The problem at this site is that greasy and charged side chains sit close together on a helix, beside a strand whose backbone offers hydrogen bonds, so a binder faces several kinds of chemistry in a small space. The target is a DUF503 domain-containing protein from a gammaproteobacterium, and the binder is a 94-residue miniprotein. All structures and binding effects here are computed, not measured, and may be mistaken.

Target sequence: MESSIHVLLLVLDCHIPHAQSLKQKRAVIKSLVDRLRARLNASVAETGFLDEWQRSVIALSLVSNNRRYLQQQIDIVEQLALASSGGMTVSRIEQHWL

Starting binder: EPPRFTVSAEAEDADGNVARFRLEKKGPGAAPRGVLMVPPGPSEAELRFRVSIDASPADRAEIREFVRSLLRSDDLDPITRRLFERLLEELAAQ

The predicted pose of the binder on its target:
Amino acid sequence: MESSIHVLLLVLDCHIPHAQSLKQKRAVIKSLVDRLRARLNASVAETGFLDEWQRSVIALSLVSNNRRYLQQQIDIVEQLALASSGGMTVSRIEQHWL
Amino acid sequence: EPPRFTVSAEAEDADGNVARFRLEKKGPGAAPRGVLMVPPGPSEAELRFRVSIDASPADRAEIREFVRSLLRSDDLDPITRRLFERLLEELAAQ
């Protein structure tokens, strides 16, 4: 069976080792989420460690009929993860093709 | 601000799935920052490796220590382990 539907889930493991409050963490996470939404046509949400100061998981889902297009989007996410600021780092990006 | 050094190492299987590690440092006082992108599932395919290092000889020692610390992780998949090992080999070629 030939499929023209490709769904990609990206999972970003984020660390904010010097966060001094949940409010500070959420501001930094919102900044990354906003940049992801601005650069990508993706559904983006924080999905893990919501009440912890120093960790977060951000998930993105993307759909396309073109797998190579989605591979290019992964490169954009990697670039944004490397450029993250505010004392946050993204250590790991998992790729899940559904 | 431009990074003080940059490193990129990747492994591609026969199906085009890519694992990649990128590492950069923005200044002499900053810790190196790395991002590991992992493919889905284990792969039995032949891997092609590609490594690019833009770093001074002195910075190579710092990169080597950082990569060794990552290899001490107990949850590395086999492809990521081989990627880091290949990167250490390239760093030692100096």

The binder's third strand pairs with the target's strand: Leu36 and the following loop residue, Val38, make backbone hydrogen bonds along target Ser91, Ile93 and Gln95. The binder's second strand presents Arg20, Arg22 and Glu24 to the target helix. This design is the first lead, and each variant is built on the current lead and compared with it.

Binding-wise, the p.Met37Tyr variant is predicted to be badly impaired. Binder Met37, on the third strand, rests against target Ile74 and Gln95, between helix and strand. With tyrosine there is no reliable model of the complex. A rigid ring may not fit where a flexible chain does.

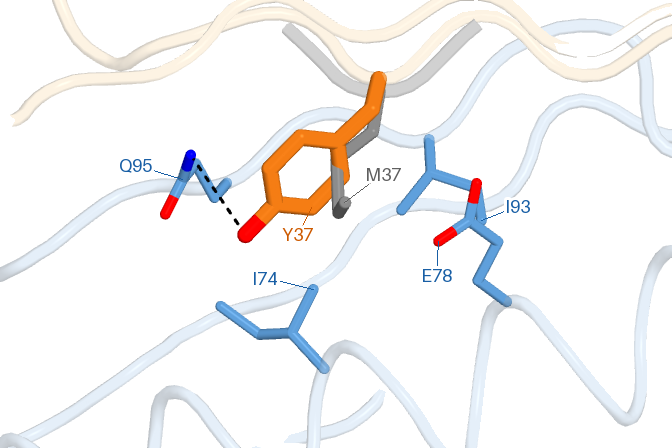
The p.Met37Tyr change near target Ile74, Glu78, Ile93 and Gln95, with the old side chain gray, the new one orange and target residues blue. Throughout, dashed lines are the polar contacts of just the one model drawn; some don't hold up in repeat predictions, and the text doesn't count them.

The p.Arg20Tyr variant is a weaker predicted binder than the current lead. Binder Arg20 forms salt bridges with target Asp75 and Glu78. Tyrosine lies against Glu78 and hydrogen-bonds to it, but a neutral phenol is probably poor compensation for a positive charge. Binder Arg22 and Glu24 also lose their packing against target Glu78 and Leu82, respectively.

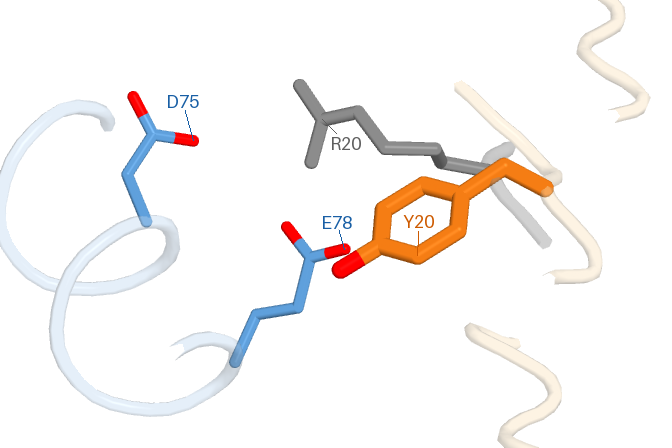
The p.Arg20Tyr change beside target Asp75 and Glu78.

The variant with p.Arg33Ile and p.Val35Ala performs far worse than the current lead in the prediction. On the binder's third strand, Arg33 hydrogen-bonds to the backbone of target Leu82 and Ser84, while Val35 covers Ala81, Leu82 and Ile93. Isoleucine's side chain cannot donate a hydrogen bond, and alanine covers less surface. Either could explain why no convincing complex emerges.

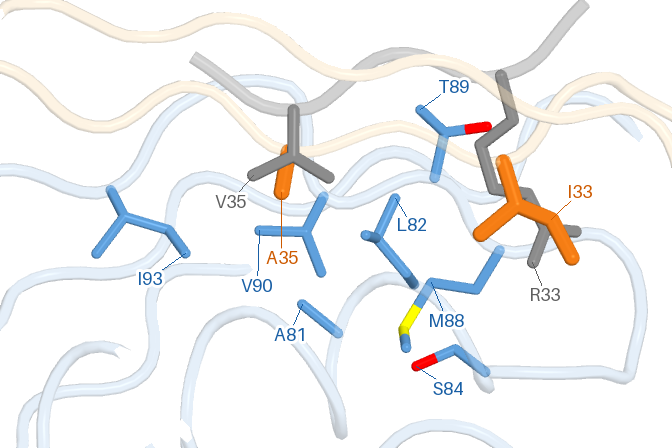
The p.Arg33Ile and p.Val35Ala changes near target Ala81, Leu82, Ser84 and Ile93.

With p.Arg33Lys and p.Ser56Pro, predicted binding is improved. Binder Lys33 keeps the hydrogen bond to the Ser84 backbone, in the loop after the target helix, but gives up the one to Leu82. Binder position 56 is in a loop and has no lasting target contact as either residue. Proline might stiffen that loop, but the contacts don't explain the gain or say which change earns it. Both are carried forward.

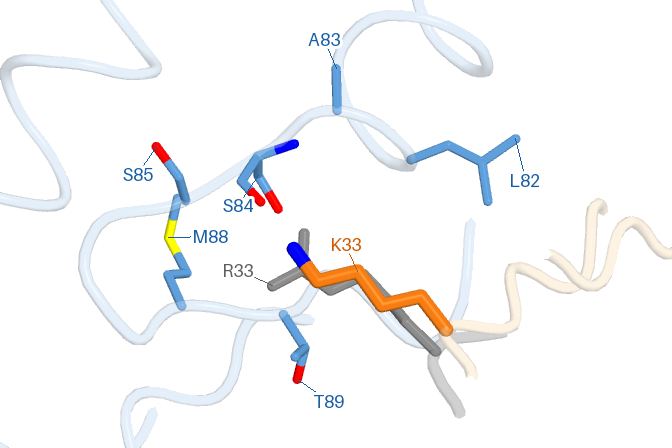
The p.Arg33Lys change near target Leu82, Ser84 and Met88.

Combining p.Lys33Tyr with p.Val38Trp gives a much weaker predicted binder than the current lead. Binder Lys33 donates to the target's Ser84 backbone, and Val38 lies against Arg92 and Glu94 while its backbone bonds to Ile93 and Gln95. With the aromatics in place, the binder has no dependable placement. Their bulk may obstruct the strand pairing, though either could be responsible.

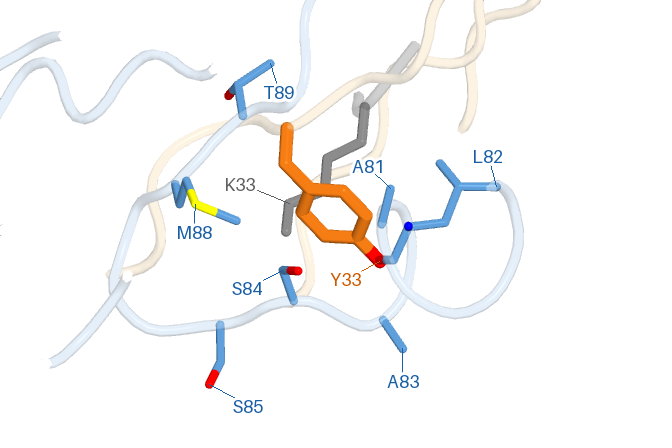
The p.Lys33Tyr change near target Leu82, Ser84, Met88 and Thr89.

Against the target, p.Pro40Arg is predicted to do worse than the current lead. Binder Pro40, in the loop after the third strand, sits against target Gln95 and Trp97, whereas arginine touches His96. New contacts appear, including a salt bridge from binder Asp77 to target Arg92. However, binder Gly16 and Asn17 lose their hydrogen bonds to target Gln71 and Arg67, and Val38 trades one bond to Gln95 for another. Proline's rigidity may help position this end of the interface.

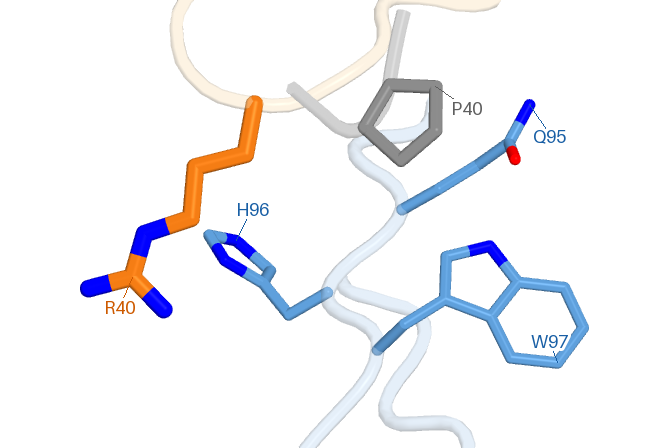
The p.Pro40Arg change beside target Gln95, His96 and Trp97.

Predicted binding is impaired in the p.Arg20Gln variant. Glutamine is polar but shorter and uncharged, and it only grazes target Asp75 and Glu78, where arginine makes salt bridges. The hydrogen bonds from binder Gly16 and Asn17 go too, suggesting that Arg20 helps hold the second strand against the helix.

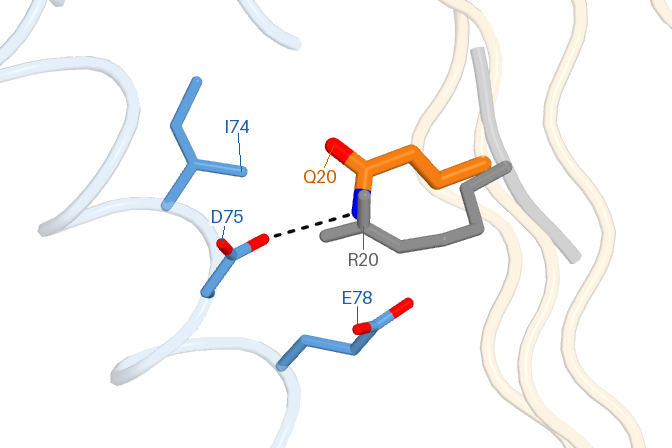
The p.Arg20Gln change near target Ile74, Asp75 and Glu78.

The p.Arg22Tyr variant is expected to bind more weakly than the current lead. Binder Arg22 lies across target Glu78 and Leu82 and forms a salt bridge with the glutamate. Tyrosine keeps only the Leu82 contact, so it seems to serve just the greasy part of this mixed surface. Binder Lys33 picks up target Thr89, but Asn17 loses its bond to target Arg67.

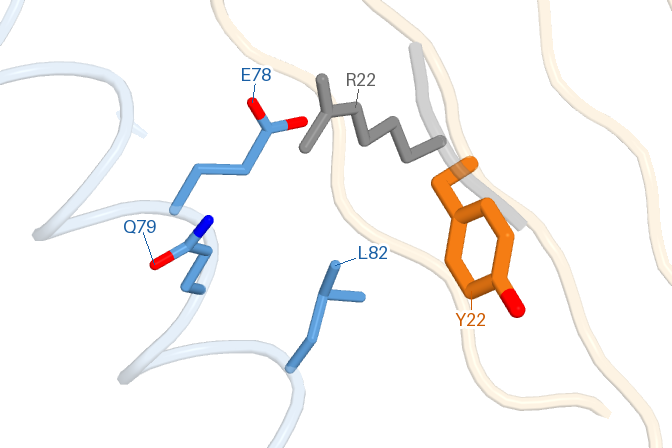
The p.Arg22Tyr change near target Glu78, Gln79 and Leu82.

In the prediction, p.Arg20Lys performs worse than the current lead. Lysine keeps the salt bridges to target Asp75 and Glu78 and adds packing against Glu78, yet binder Gly16, Asn17 and Val18 lose their hydrogen bonds to target Gln71, Arg67 and Gln95. Charge alone is apparently not enough. Arginine's longer reach and flat guanidinium group may let it engage the acids without displacing the strand.

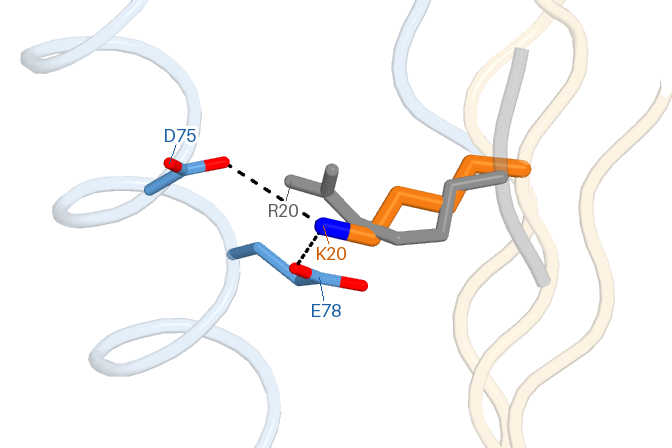
The p.Arg20Lys change beside target Asp75 and Glu78.

For the variant carrying p.Arg22Glu and p.Met37Tyr, modelled binding is severely impaired. Glutamate puts a negative charge where binder Arg22 pairs with target Glu78, and tyrosine replaces the methionine touching Ile74 and Gln95. No trustworthy complex results. Repulsion is plausible, but Tyr37 alone has the same effect on the starting design, so the glutamate's share is unknown.

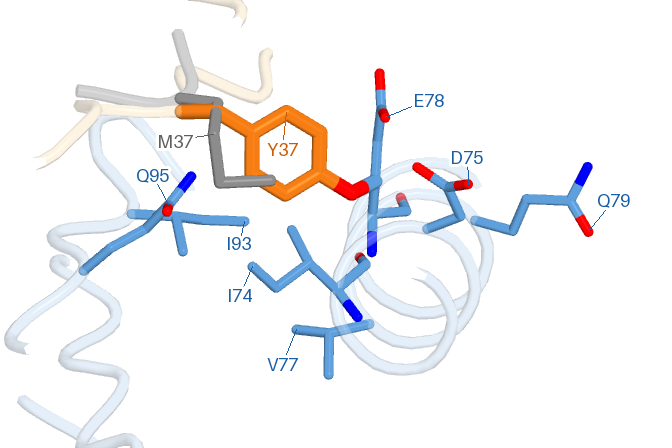
The p.Met37Tyr change among target Ile74, Glu78, Ile93 and Gln95.

Together, p.Asp15Glu and p.Met37His make a weaker predicted binder than the current lead. Binder loop position 15 has no persistent target contact with either acid. His37 touches target Glu78 in place of methionine's Ile74 and Gln95, and the hydrogen bonds from binder Gly16, Asn17 and Val18 disappear. A polar ring may suit this spot poorly, although position 15 adjoins those lost bonds and could contribute.

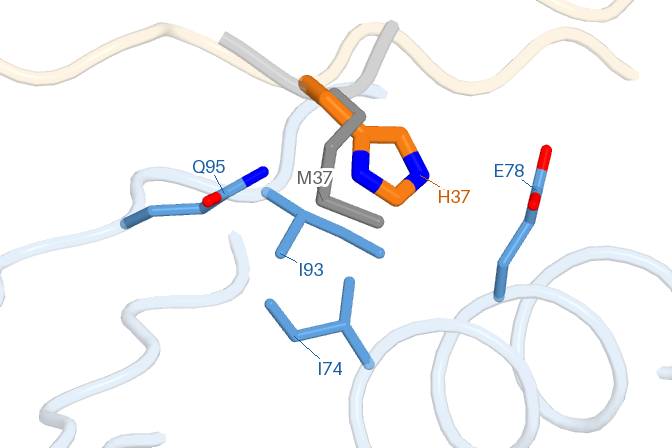
The p.Met37His change among target Ile74, Glu78, Ile93 and Gln95.

The p.Arg20His variant is computed to fare worse against the target than the current lead. Histidine, short and mostly neutral, manages a hydrogen bond to target Glu78 but replaces neither salt bridge. As with glutamine and lysine, binder Gly16 and Asn17 let go of the helix.

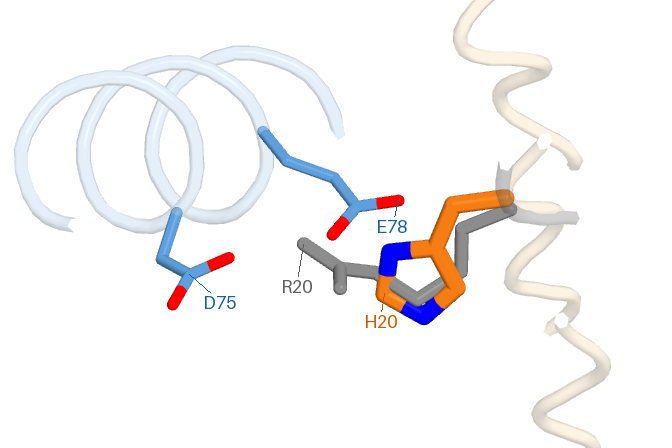
The p.Arg20His change beside target Asp75 and Glu78.

On binding, the prediction for p.Lys33Glu is impairment. Binder Glu33 rests against target Thr89 and loses lysine's bond to the Ser84 backbone, as expected of a carboxylate that cannot donate to a carbonyl. Binder Lys26 gains a hydrogen bond to the target's Leu82 backbone, apparently without making up the difference.

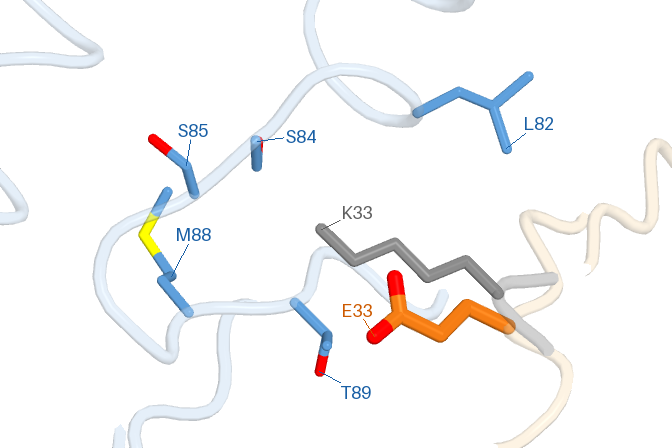
The p.Lys33Glu change near target Leu82, Ser84 and Thr89.

The p.Arg20Ala variant comes out as a weaker predicted binder than the current lead. Alanine makes no sustained target contact, so the salt bridges to Asp75 and Glu78 vanish, along with the bond from binder Gly16 to target Gln71. Since alanine adds no bulk, this argues that arginine actively contributes.

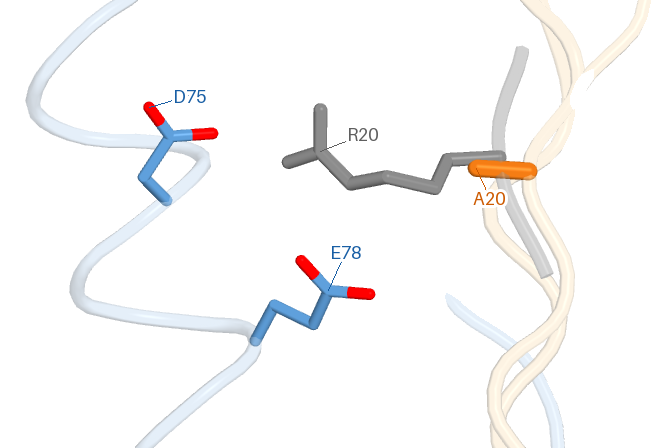
The p.Arg20Ala change beside target Asp75 and Glu78.

Against the target, p.Met37Leu is predicted to perform better than the current lead. Binder Leu37 keeps methionine's contacts with target Ile74 and Gln95 and adds Glu78 and Ile93. A branched aliphatic side chain seems to fill the space between helix and strand more snugly than a linear one, without the awkward shape of a ring. This becomes the current lead.

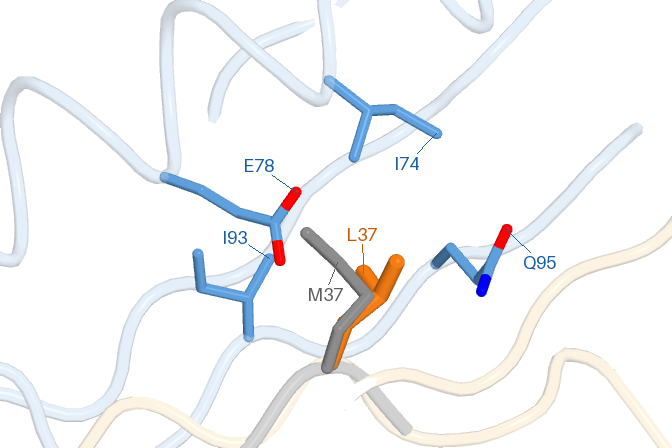
The p.Met37Leu change among target Ile74, Glu78, Ile93 and Gln95.

With p.Glu24Lys and p.Val35Arg, predicted binding is heavily impaired. Binder Glu24 leans on target Leu82, which Lys24 no longer holds. Arg35 abandons valine's hydrophobic patch of Ala81, Leu82 and Ile93, touching Val90 and Ser91 and forming a salt bridge with Glu78. Binder Arg22 also leaves Leu82, and Lys33 trades its Ser84 bond for contact with Thr89. The new ion pair probably cannot pay for uncovering Leu82, though the two changes cannot be separated.

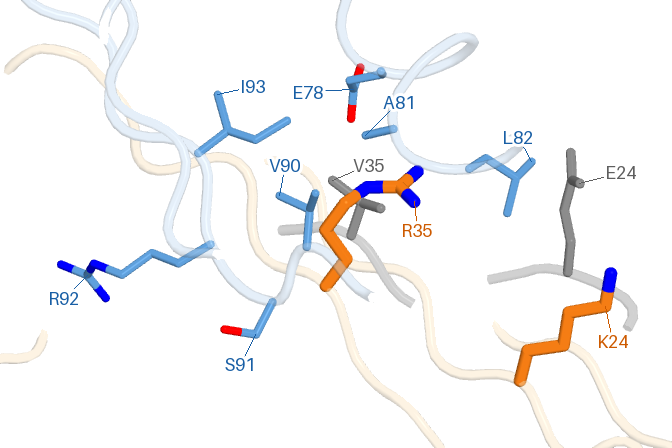
The p.Val35Arg and p.Glu24Lys changes near target Glu78, Ala81, Leu82 and Ile93.

The variant with p.Arg20Glu and p.Lys33Glu is a far weaker predicted binder than the current lead. Binder Glu20 brings a negative charge close to target Asp75 and Glu78, presumably turning attraction into repulsion. Glu33 touches Thr89 and loses the bonds that lysine makes in this lead to the Ser84 and Met88 backbone. Glu33 alone sets back an earlier lead, so both probably contribute.

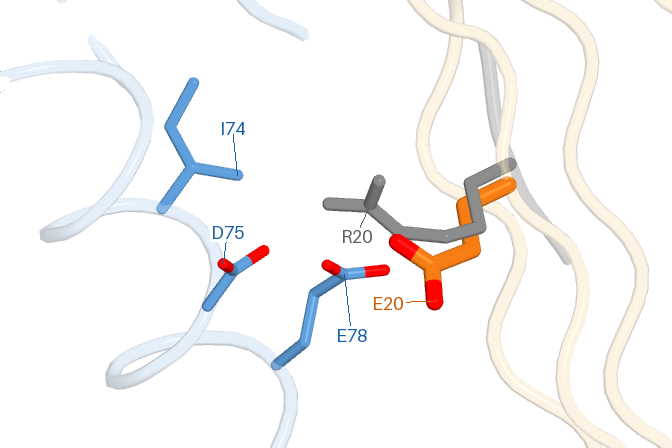
The p.Arg20Glu change near target Ile74, Asp75 and Glu78.

The p.Arg22Leu and p.Leu36Phe pair is modelled as performing worse than the current lead. Here binder Arg22 lies against target Leu82, while Leu22 touches Glu78 instead, setting hydrocarbon beside an acid. Phe36 preserves the backbone pairing with target Ser91 and Ile93, and binder Lys33 gains a hydrogen bond to Ser84. The contacts point toward position 22, but neither change is tested alone.

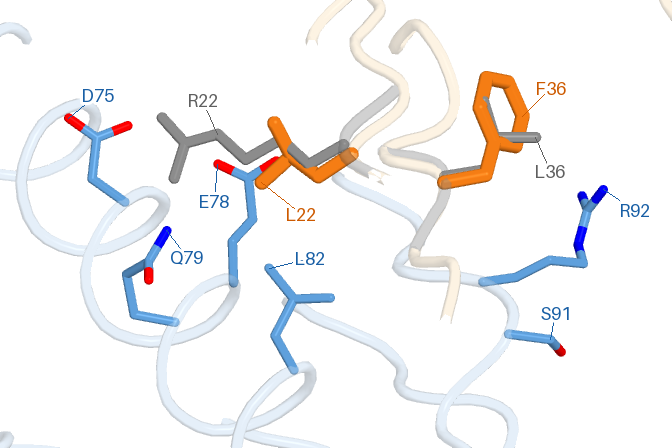
The p.Arg22Leu and p.Leu36Phe changes near target Glu78, Leu82, Ser91 and Arg92.

Binding-wise, the p.Val38Ala variant is predicted to be improved. Binder Ala38 keeps the backbone hydrogen bonds to target Ile93 and Gln95 but sheds valine's packing against Arg92, Ile93 and Glu94, and binder Pro40 loses touch with target Trp97. Lost contacts don't account for a gain; perhaps a small side chain lets the backbones pair more comfortably. This change is kept.

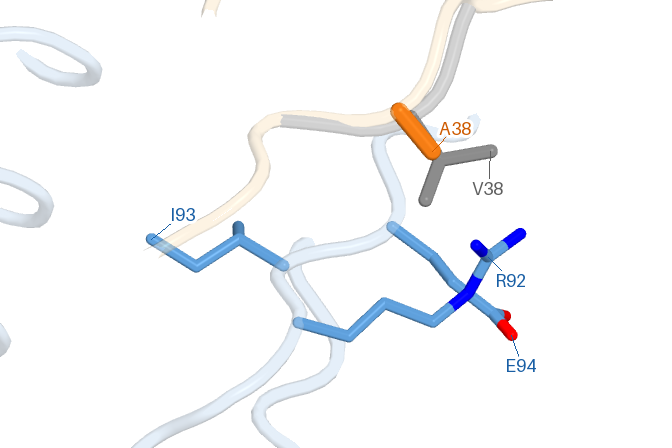
The p.Val38Ala change beside target Arg92, Ile93 and Glu94.

That last variant is the best overall, carrying p.Arg33Lys, p.Met37Leu, p.Val38Ala and p.Ser56Pro. It is predicted to bind far better than the starting design, and its interface is modelled with confidence.

Final binder: EPPRFTVSAEAEDADGNVARFRLEKKGPGAAPKGVLLAPPGPSEAELRFRVSIDAPPADRAEIREFVRSLLRSDDLDPITRRLFERLLEELAAQ

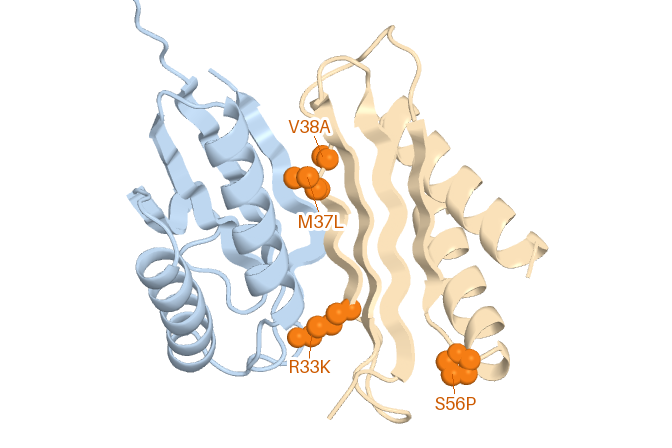
The whole final complex, with the target pale blue, the binder pale orange and side chains that differ from the start as orange spheres.

For this target, the predictions favor a binder strand that pairs with Ser91, Ile93 and Gln95 through the backbone of binder positions 36 and 38, with alanine preferred to valine at 38. They favor compact aliphatic side chains between the target's helix and strand: binder Leu37 against Ile74 and Ile93, and Val35 over Ala81, Leu82 and Ile93. Target Asp75 and Glu78 call for arginine at binder position 20, where even lysine falls short, and the backbone around target Ser84 suits a donor such as binder Lys33. The favored design also keeps binder Arg22 and Glu24 over target Leu82, Pro40 against Gln95, and the hydrogen bonds from Gly16, Asn17 and Val18.

The predictions argue against rings at binder position 37, acids at 20 or 33, and tyrosine at 22. Less certainly, since these come only from paired changes, they also disfavor shrinking or charging position 35 and adding bulk at 38.